Client: The target is a bacterial DNA-binding transcriptional regulator of the MerR family: MNMKKFSDLVGLSSYTLRYYEKIGLLKHVQRNSSGHRVYSNRDIDWINFIKRLKDTGMPLEEIQKYASLRDIGAQTRADRQALLEKHREKLKQHIQQQVEHLDALEVKIDLYKSGKVS

The starting nanobody, numbered sequentially along the chain, is: QVQLQESGGGLVQAGGSLRLSCAASGGISSIFMMAWFRQAPGKAREFAAGIFTADSSTDYEDSVKGRFTISRDNAKNTMYLQMNSLKPEDTAVYYCAALVARYYGGKLYLVEGTYWGKGTQVTVSS

This is the structural model for those sequences.
């Protein structure tokens, strides 16, 4: 599929897709005989995965490392898994911290409800 | 915070030329790509041309390829769009855009957002 259709399907602008290609997050983008970019269904799955890594707060350097390892092939599966497991632990720590902040806020709100706020 | 200032828009006859400029200031070290977008009346804003800050490589939308040339003066942090062989369908507001990385906790993060200029009108009369 062409870039316009791909952009619509993955919900990213053509500007963002060109940027992803340049920084190594989209590798080996195919071109037709006219020189236009051609994308596959495998590219859709890959972009959706990258969006999840971004949305869960993975640093760009680590996303780029994952992409480079994936490009090497199956022999890097263990390294890719380890990278994701490390990210999972950081994400769990962040979630726990936010739960603690929410608990502290609820205590403050309860003080207002009971009229004990000065 | 990145600030973008466009200039060089105007009225021109079909077949004519214009040169647009976009000066970048603020957090310019975090800019990875600068680009020109355009928005014709009643249409969505669309990519026209882009230039990568690291190596000055360029990318163009097919409808402008061969007629538009994007360039950058690294010393001035200014991007240019030379528009030749202009057609009435090139009439649009042209926006400068900068794609930046977010810097947090000593690390760079992928950012989907862009900084935009206010735009400059280009009108091509037949």
């Amino acid at each position: 599929m062409n870039m316009k259709k791909f952009s619509d399907l993955v919900g990213l602008s053509s500007y963002t897709l060109r940027y992803y290609e340049k920084i190594g997050l989209l590798k080996h983008v195919q071109r037709n005989s006219s020189g236009h970019r051609v994308y596959s269904n495998r590219d859709i799955d890959w972009i959706n995965f990258i969006k999840r890594l971004k949305d869960t707060g993975m640093p760009l350097e680590e996303i780029q490392k994952y992409a480079s390892l994936r490009d090497i092939g199956a022999q890097t599966r263990a390294d890719r898994q380890a990278l994701l497991e490390k990210h999972r632990e950081k994400l769990k720590q962040h979630i726990q911290q936010q739960v603690e902040h929410l608990d502290a806020l609820e205590v403050k709100i309860d003080l207002y409800k009971s009229g004990k706020v000065s | 915070q990145v600030q973008l200032q466009e200039s060089g828009g105007g009225l021109v006859q079909a077949g004519g030329s214009l040169r647009l400029s976009c000066a970048a200031s603020g957090g310019i070290s975090s800019i990875f790509m600068m680009a020109w977008f355009r928005q014709a009346p009643g249409k969505a804003r669309e990519f026209a041309a882009g230039i990568f800050t690291a190596d000055s490589s360029t990318d163009y939308e097919d409808s402008v390829k061969g007629r538009f040339t994007i360039s950058r003066d690294n010393a001035k942090n200014t991007m240019y769009l030379q528009m030749n062989s202009l057609k009435p369908e090139d009439t649009a507001v042209y926006y400068c855009a900068a794609l930046v990385a977010r810097y947090y906790g000593g690390k760079l993060y992928l950012v989907e957002g862009t900084y935009w200029g206010k735009g400059t009108q280009v009108t091509v009369s037949s």

Consultant: All structures here are computed, and each change in binding reflects how a prediction model rates the variant's interface, not a measurement.

Client: What do L108F and T114I do in the binder's CDR3?

Consultant: They are predicted to be deleterious. One swaps leucine for an aromatic ring, and the other removes a hydroxyl. Neither the starting design nor this variant settles into a reliable position on the target, so contacts cannot explain the loss. The starting design remains the template that new substitutions are made on.

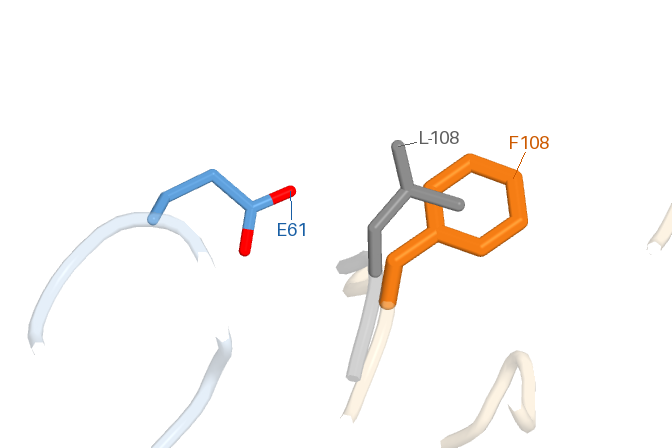
L108F near target E61, with the old side chain in gray, the new one in orange and target residues in blue. Throughout, dashed lines are the polar contacts of just the one model drawn; the text goes by what most predictions agree on, which may be fewer bonds.

Client: How about L99E with L110I, also in CDR3?

Consultant: The prediction is neutral, and the template stays. L99E replaces a hydrocarbon side chain with an acid, while L110I only moves a branch point. With the binder's placement still uncertain, this says little about what either position tolerates.

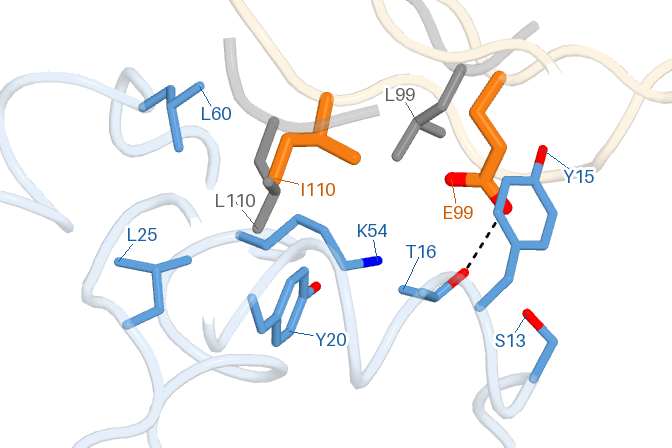
L99E and L110I with target S13, Y15, T16, Y20, L25, K54 and L60.

Client: And F32Y in CDR1, paired with L99I?

Consultant: That pair is predicted to be deleterious and is dropped. Both are conservative, adding a hydroxyl to a ring and branching a side chain closer to the backbone, but there is no dependable complex in which to trace their effects.

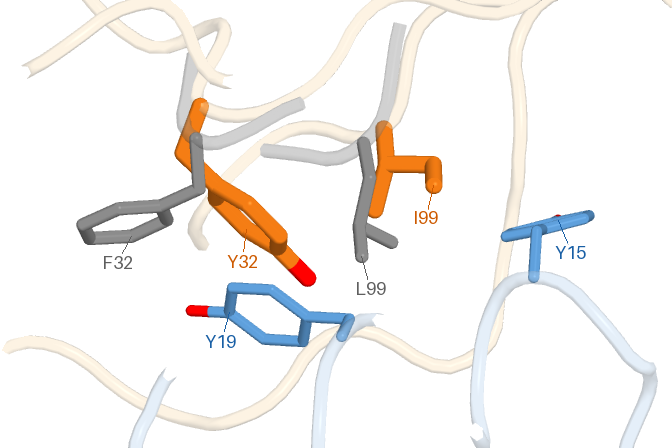
F32Y and L99I beside target Y15 and Y19.

Client: What happens with F52W in CDR2 and L108N in CDR3?

Consultant: A deleterious effect is predicted, so neither is kept. Position 52 gains a larger ring and position 108 turns polar. The docking remains unresolved, and I cannot say which matters.

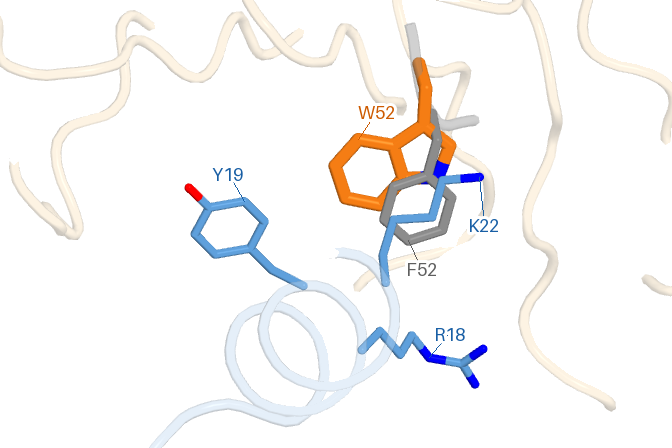
F52W near target R18, Y19 and K22.

Client: Suppose the substitutions are F52Y and L99V.

Consultant: These are also predicted to be deleterious. Tyrosine makes the CDR2 ring more polar and valine shortens the CDR3 side chain, but no trustworthy contacts emerge to account for the result. The template is unchanged.

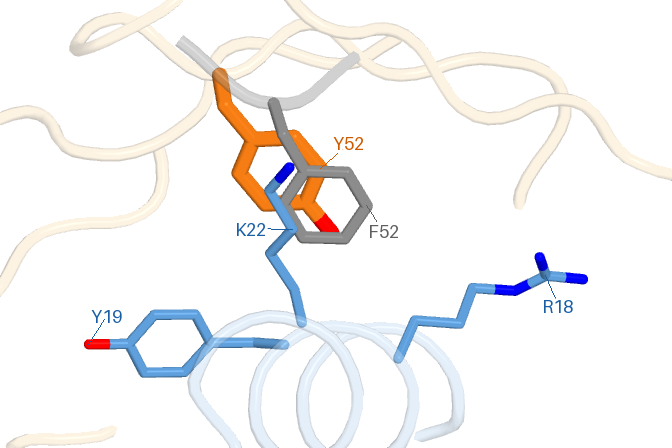
F52Y alongside target R18, Y19 and K22.

Client: What about L110W and T114L in CDR3?

Consultant: The variant is predicted to be deleterious and is set aside. Both add hydrophobic bulk, which generally pays only where a matching surface can receive it. Here the binder's orientation is too uncertain to judge the fit.

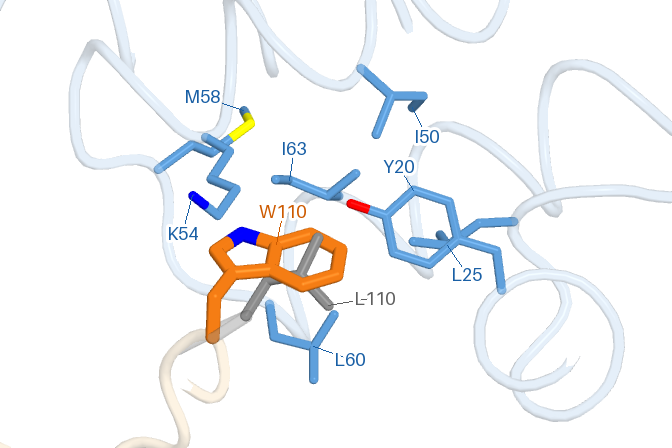
L110W with target Y20, L25, I50, K54, M58, L60 and I63.

Client: How does F32Y fare together with E112Q in CDR3?

Consultant: The pair comes out deleterious in the prediction, leaving the template as it is. E112Q removes a negative charge while keeping nearly the same shape. Without a credible binding geometry, the loss cannot be tied to that charge or to the tyrosine.

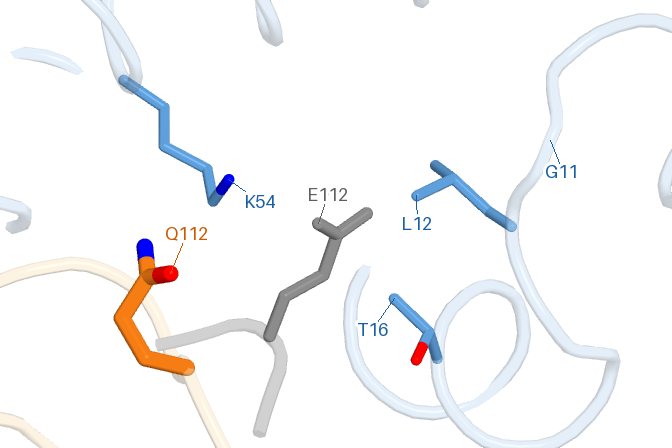
E112Q near target G11, L12, T16 and K54.

Client: What do you make of M33H in CDR1 with K107R in CDR3?

Consultant: This is predicted to be strongly beneficial, and it becomes the template. The old methionine and lysine had no contacts I could trust, but now the binder takes up a well-defined position. Its H33 lies against target Y15 and hydrogen-bonds to it, including through the backbone. Its R107 rests on target P59 and E61 and forms salt bridges with target E61 and E62, although the like-charged target K90 is close.

Histidine offers a polar ring that methionine lacks, and arginine's broad charged group can span neighboring acids more readily than lysine's. Either could underlie the gain, since they arrive together.

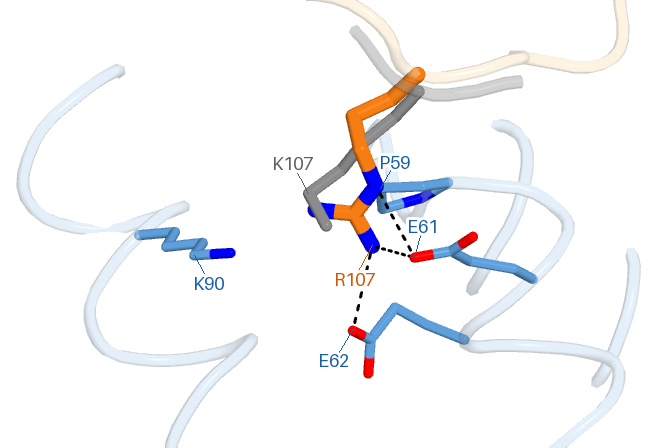
K107R among target P59, E61, E62 and K90.

Client: On that template, what do E112D and T114I do in CDR3?

Consultant: They are predicted to be beneficial, and both carry forward. The binder's E112 formed a salt bridge with target K54 but sat near the like-charged target D55. The shorter D112 keeps the bridge, loses that close approach, packs against K54 and hydrogen-bonds to target Y20. I114 gives up threonine's hydrogen bond to target S13 while staying against target Y15. Elsewhere, binder R107 stops packing on target E61 but retains its salt bridges.

A better-placed acid is a plausible reason, though the isoleucine may contribute. T114I was also part of an earlier deleterious pair, so its own value is unsettled.

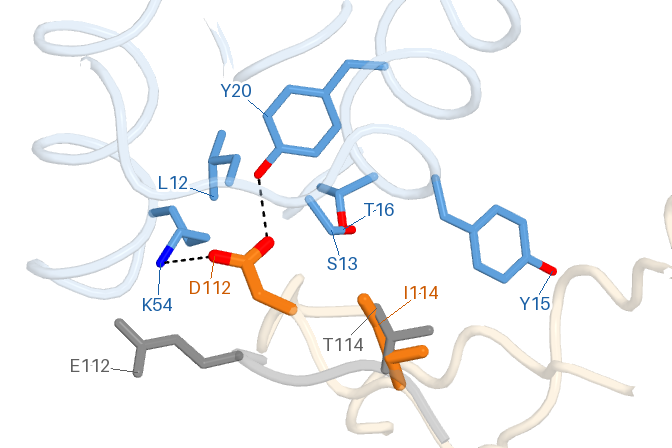
E112D and T114I with target L12, S13, Y15, T16, Y20 and K54.

Client: And threonines at adjacent CDR3 positions, R107T and L108T?

Consultant: The prediction is deleterious, so the template holds. T107 still touches target P59, but the salt bridges to target E61 and E62 vanish. T108 preserves both leucine's packing on target L60 and the backbone-to-backbone hydrogen bond with it. Binder F52 also loses its packing on target K22. The missing charge pairing is the likeliest cost, apparently outweighing any relief from repulsion by target K90.

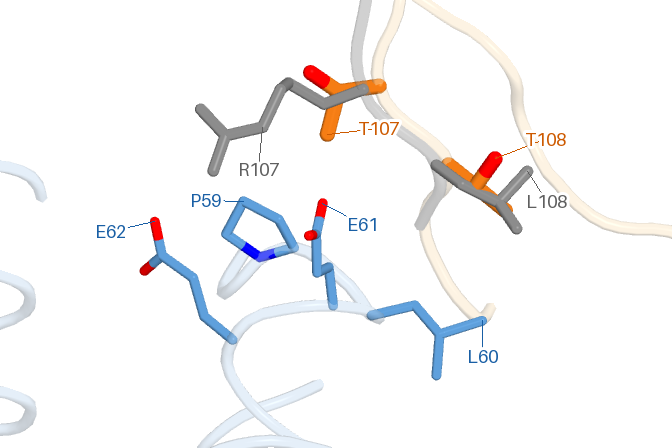
R107T and L108T beside target P59, L60, E61 and E62.

Client: What if F32Y is combined with L108Y?

Consultant: That is predicted to be deleterious, and it is not adopted. The binder's F32 only grazed target Y19, whereas Y32 packs against both Y19 and target L60. Y108 keeps the backbone hydrogen bond to L60 but loses leucine's packing there. Perhaps the new contact fails to repay the lost one. Every variant with F32Y has fared worse, though always with another substitution present.

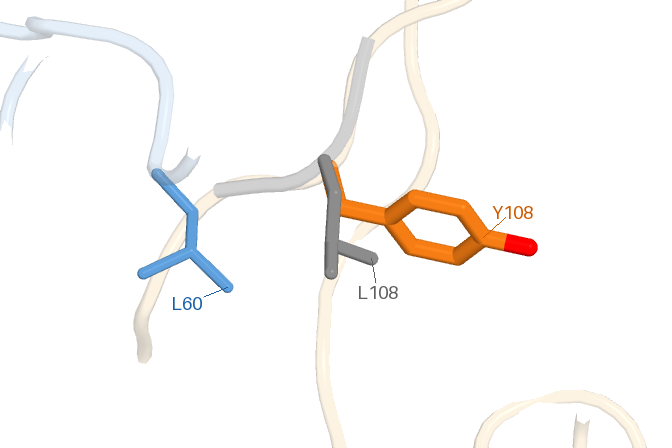
L108Y next to target L60.

Client: How do A98N and R107F fare in CDR3?

Consultant: They are predicted to be strongly deleterious and are discarded. Binder position 98 just brushes target Y15 with either side chain. F107 lies against target P59 and E61, but an uncharged ring cannot replace arginine's salt bridges. Binder D112 also loses its hydrogen bond to target Y20 and its packing on K54, and comes near the target's D55. I infer that covering the acidic patch is a poor substitute for pairing with it, though N98 may share the blame.

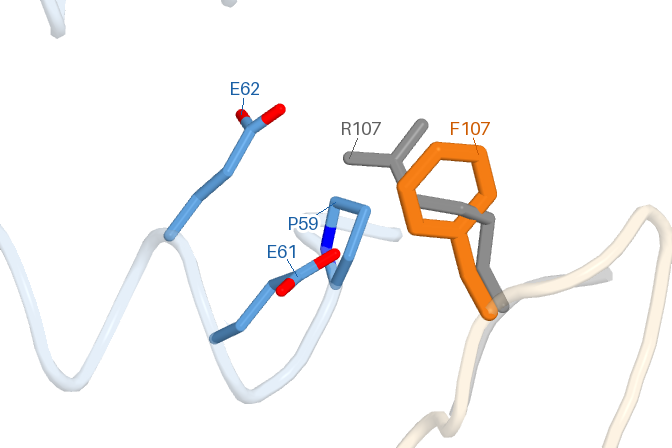
R107F with target P59, E61 and E62.

Client: What about L99Y and R107I in the same loop?

Consultant: A strongly deleterious outcome is predicted, and the template stands. There, binder L99 packs against target Y15 and Y19, and R107 pairs with the target's glutamates. The variant no longer docks convincingly, so its contacts cannot be read. Losing the arginine fits the earlier results, and a tyrosine might also crowd the target's rings.

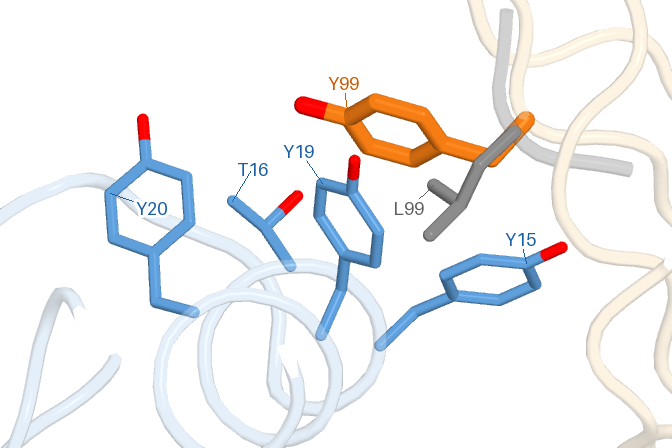
L99Y near target Y15, T16, Y19 and Y20.

Client: What is the effect of F32R in CDR1 with A101I in CDR3?

Consultant: It is predicted to be beneficial, making this variant the template. R32 only skims target Y19, as the phenylalanine did. A101 had no consistent contact, and I101 just reaches target Y19 and L60. Binder D112 loses its hydrogen bond to target Y20 and its packing on K54, while keeping the salt bridge. Isoleucine may add a little hydrophobic cover, but these faint contacts do not really explain the gain.

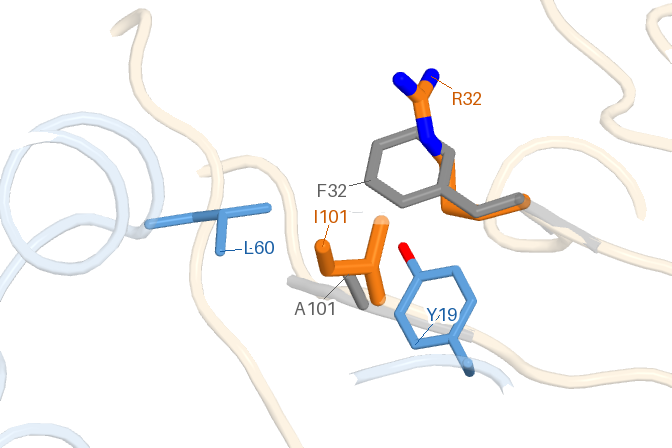
F32R and A101I beside target Y19 and L60.

Client: And A98V with D112G, both in CDR3?

Consultant: This pair is predicted to be strongly deleterious, so it goes no further. V98, like alanine, makes only glancing contact with target Y15. G112 has no side chain, and the salt bridge to target K54 disappears. That points to the acid's importance, although glycine could also loosen the loop. Position 98 grows in both strongly deleterious variants that alter it, so extra bulk there is another suspect.

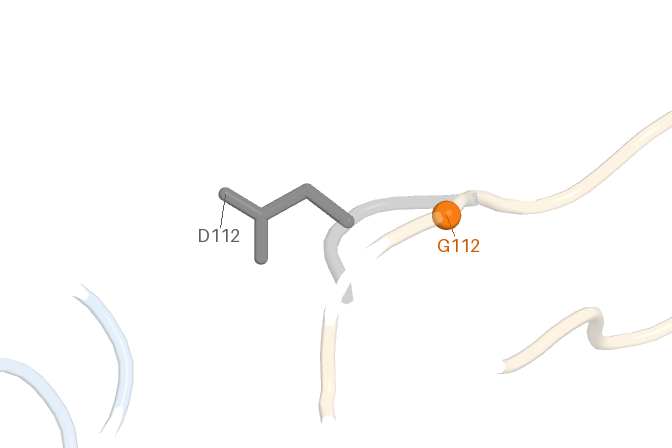
D112G, with the old binder laid onto the new pose and no target residue close enough to draw.

Client: What comes of S30N in CDR1 and S57D in CDR2?

Consultant: They are predicted to be neutral, and the template keeps its serines. Binder position 30 has no lasting target contact either way. D57 comes lightly into touch with target K22, which serine did not, but binder D59 loses its salt bridge to that lysine. The added acid may simply compete for a partner that is already engaged.

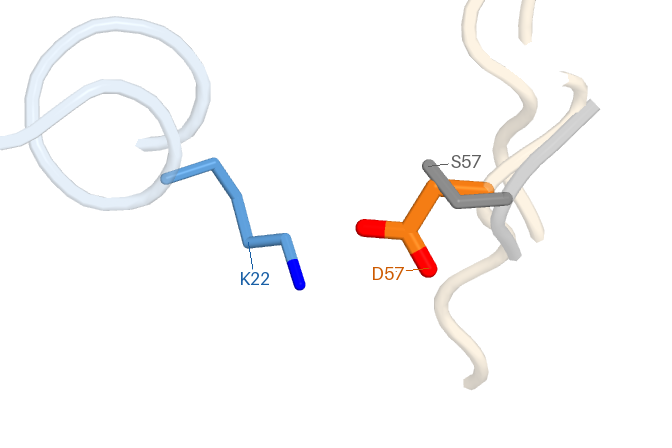
S57D near target K22.

Client: How about H33V and M34V in CDR1?

Consultant: Together they are predicted to be strongly deleterious, and neither is retained. V33 keeps the backbone hydrogen bond to target Y15 and the packing on Y15 and Y19, but cannot make histidine's side-chain hydrogen bond. Position 34 hardly touches Y15 before or after.

CDR2 contacts shift too. Binder F52 leaves target I23, binder D59 trades target K22 for a salt bridge with target R37, and K22 instead forms a salt bridge with binder D55 and a hydrogen bond with binder S57. Histidine's polar ring may help fix the orientation, though residue 34 usually points into a nanobody's core and could disturb the loop itself.

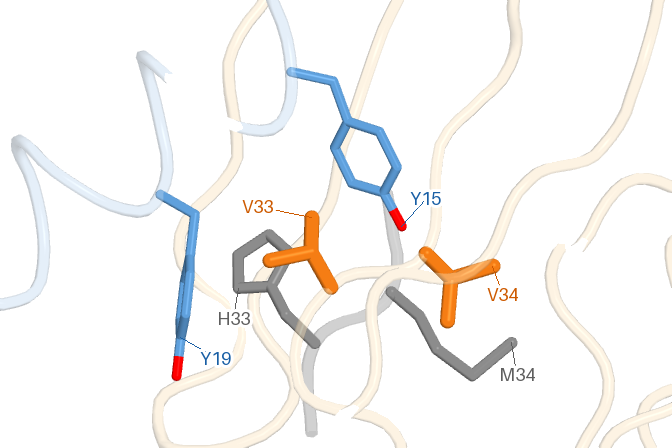
H33V and M34V with target Y15 and Y19.

Client: What do Y109M and L110D do in CDR3?

Consultant: The prediction is strongly deleterious, so the template is kept. The binder's Y109 covered target G57, M58 and P59, while methionine misses M58. L110 packed against target Y20, K54 and L60. D110 hydrogen-bonds to Y20 and both packs and forms a salt bridge with K54, but loses L60, and binder D112 loses its own bridge to K54.

Binder I101 and V111 gain packing on target Y19 as H33 loses it. The new acid seems to displace an existing charge pair while giving up hydrophobic contact, though the lost aromatic ring may matter too.

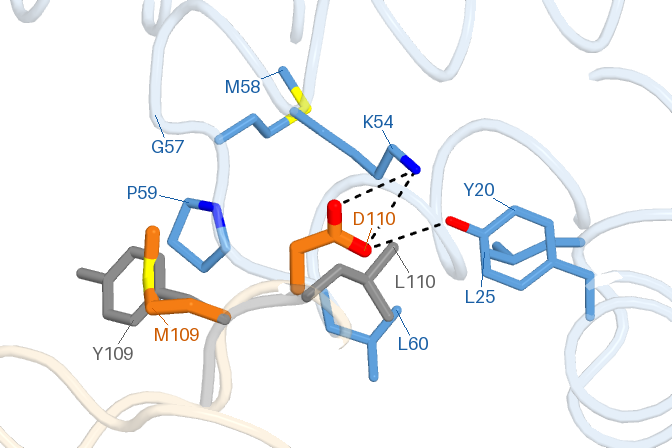
Y109M and L110D with target Y20, L25, K54, G57, M58, P59 and L60.

Client: Which design is best overall?

Consultant: The template carrying F32R, M33H, A101I, K107R, E112D and T114I has a confidently modelled interface and is predicted to bind far better than the start. Its sequence is: QVQLQESGGGLVQAGGSLRLSCAASGGISSIRHMAWFRQAPGKAREFAAGIFTADSSTDYEDSVKGRFTISRDNAKNTMYLQMNSLKPEDTAVYYCAALVIRYYGGRLYLVDGIYWGKGTQVTVSS

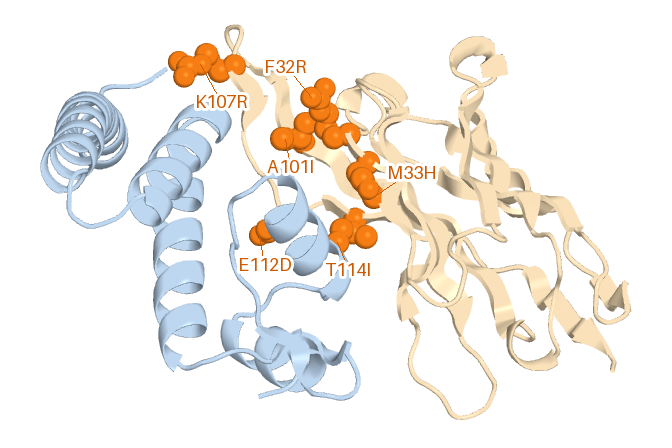
The final complex, with the target pale blue, the binder pale orange and side chains that differ from the start as orange spheres.

Client: So what does this target want from a binder?

Consultant: The predictions favor close packing around the target's helical Y15 and Y19, flanked by matched charges. Binder H33 supplies a hydrogen-bonding ring and, with L99, contacts both tyrosines. Small A35 and A97 and hydrophobic F37 and I114 also surround Y15. The binder's aromatic F52 meets target Y19, K22 and I23, and its F47 meets R18.

Along CDR3, they favor leucine at 108, whose backbone bonds to target L60, an aromatic at 109 over target G57 to P59, and hydrophobic L110 against target Y20, K54 and L60. The charges are arginine at 107 for target E61 and E62, aspartate at 112 for target K54, and the binder's own D59 and E61 for target K22 and R18 respectively.

They disfavor removing the charge at 107 or 112, replacing H33 with valine, putting tyrosine at 32, enlarging A98 and placing an acid at 110. An extra acid near target K22 brings no predicted gain. Because every variant changes a pair of residues, these single-position preferences remain inferences.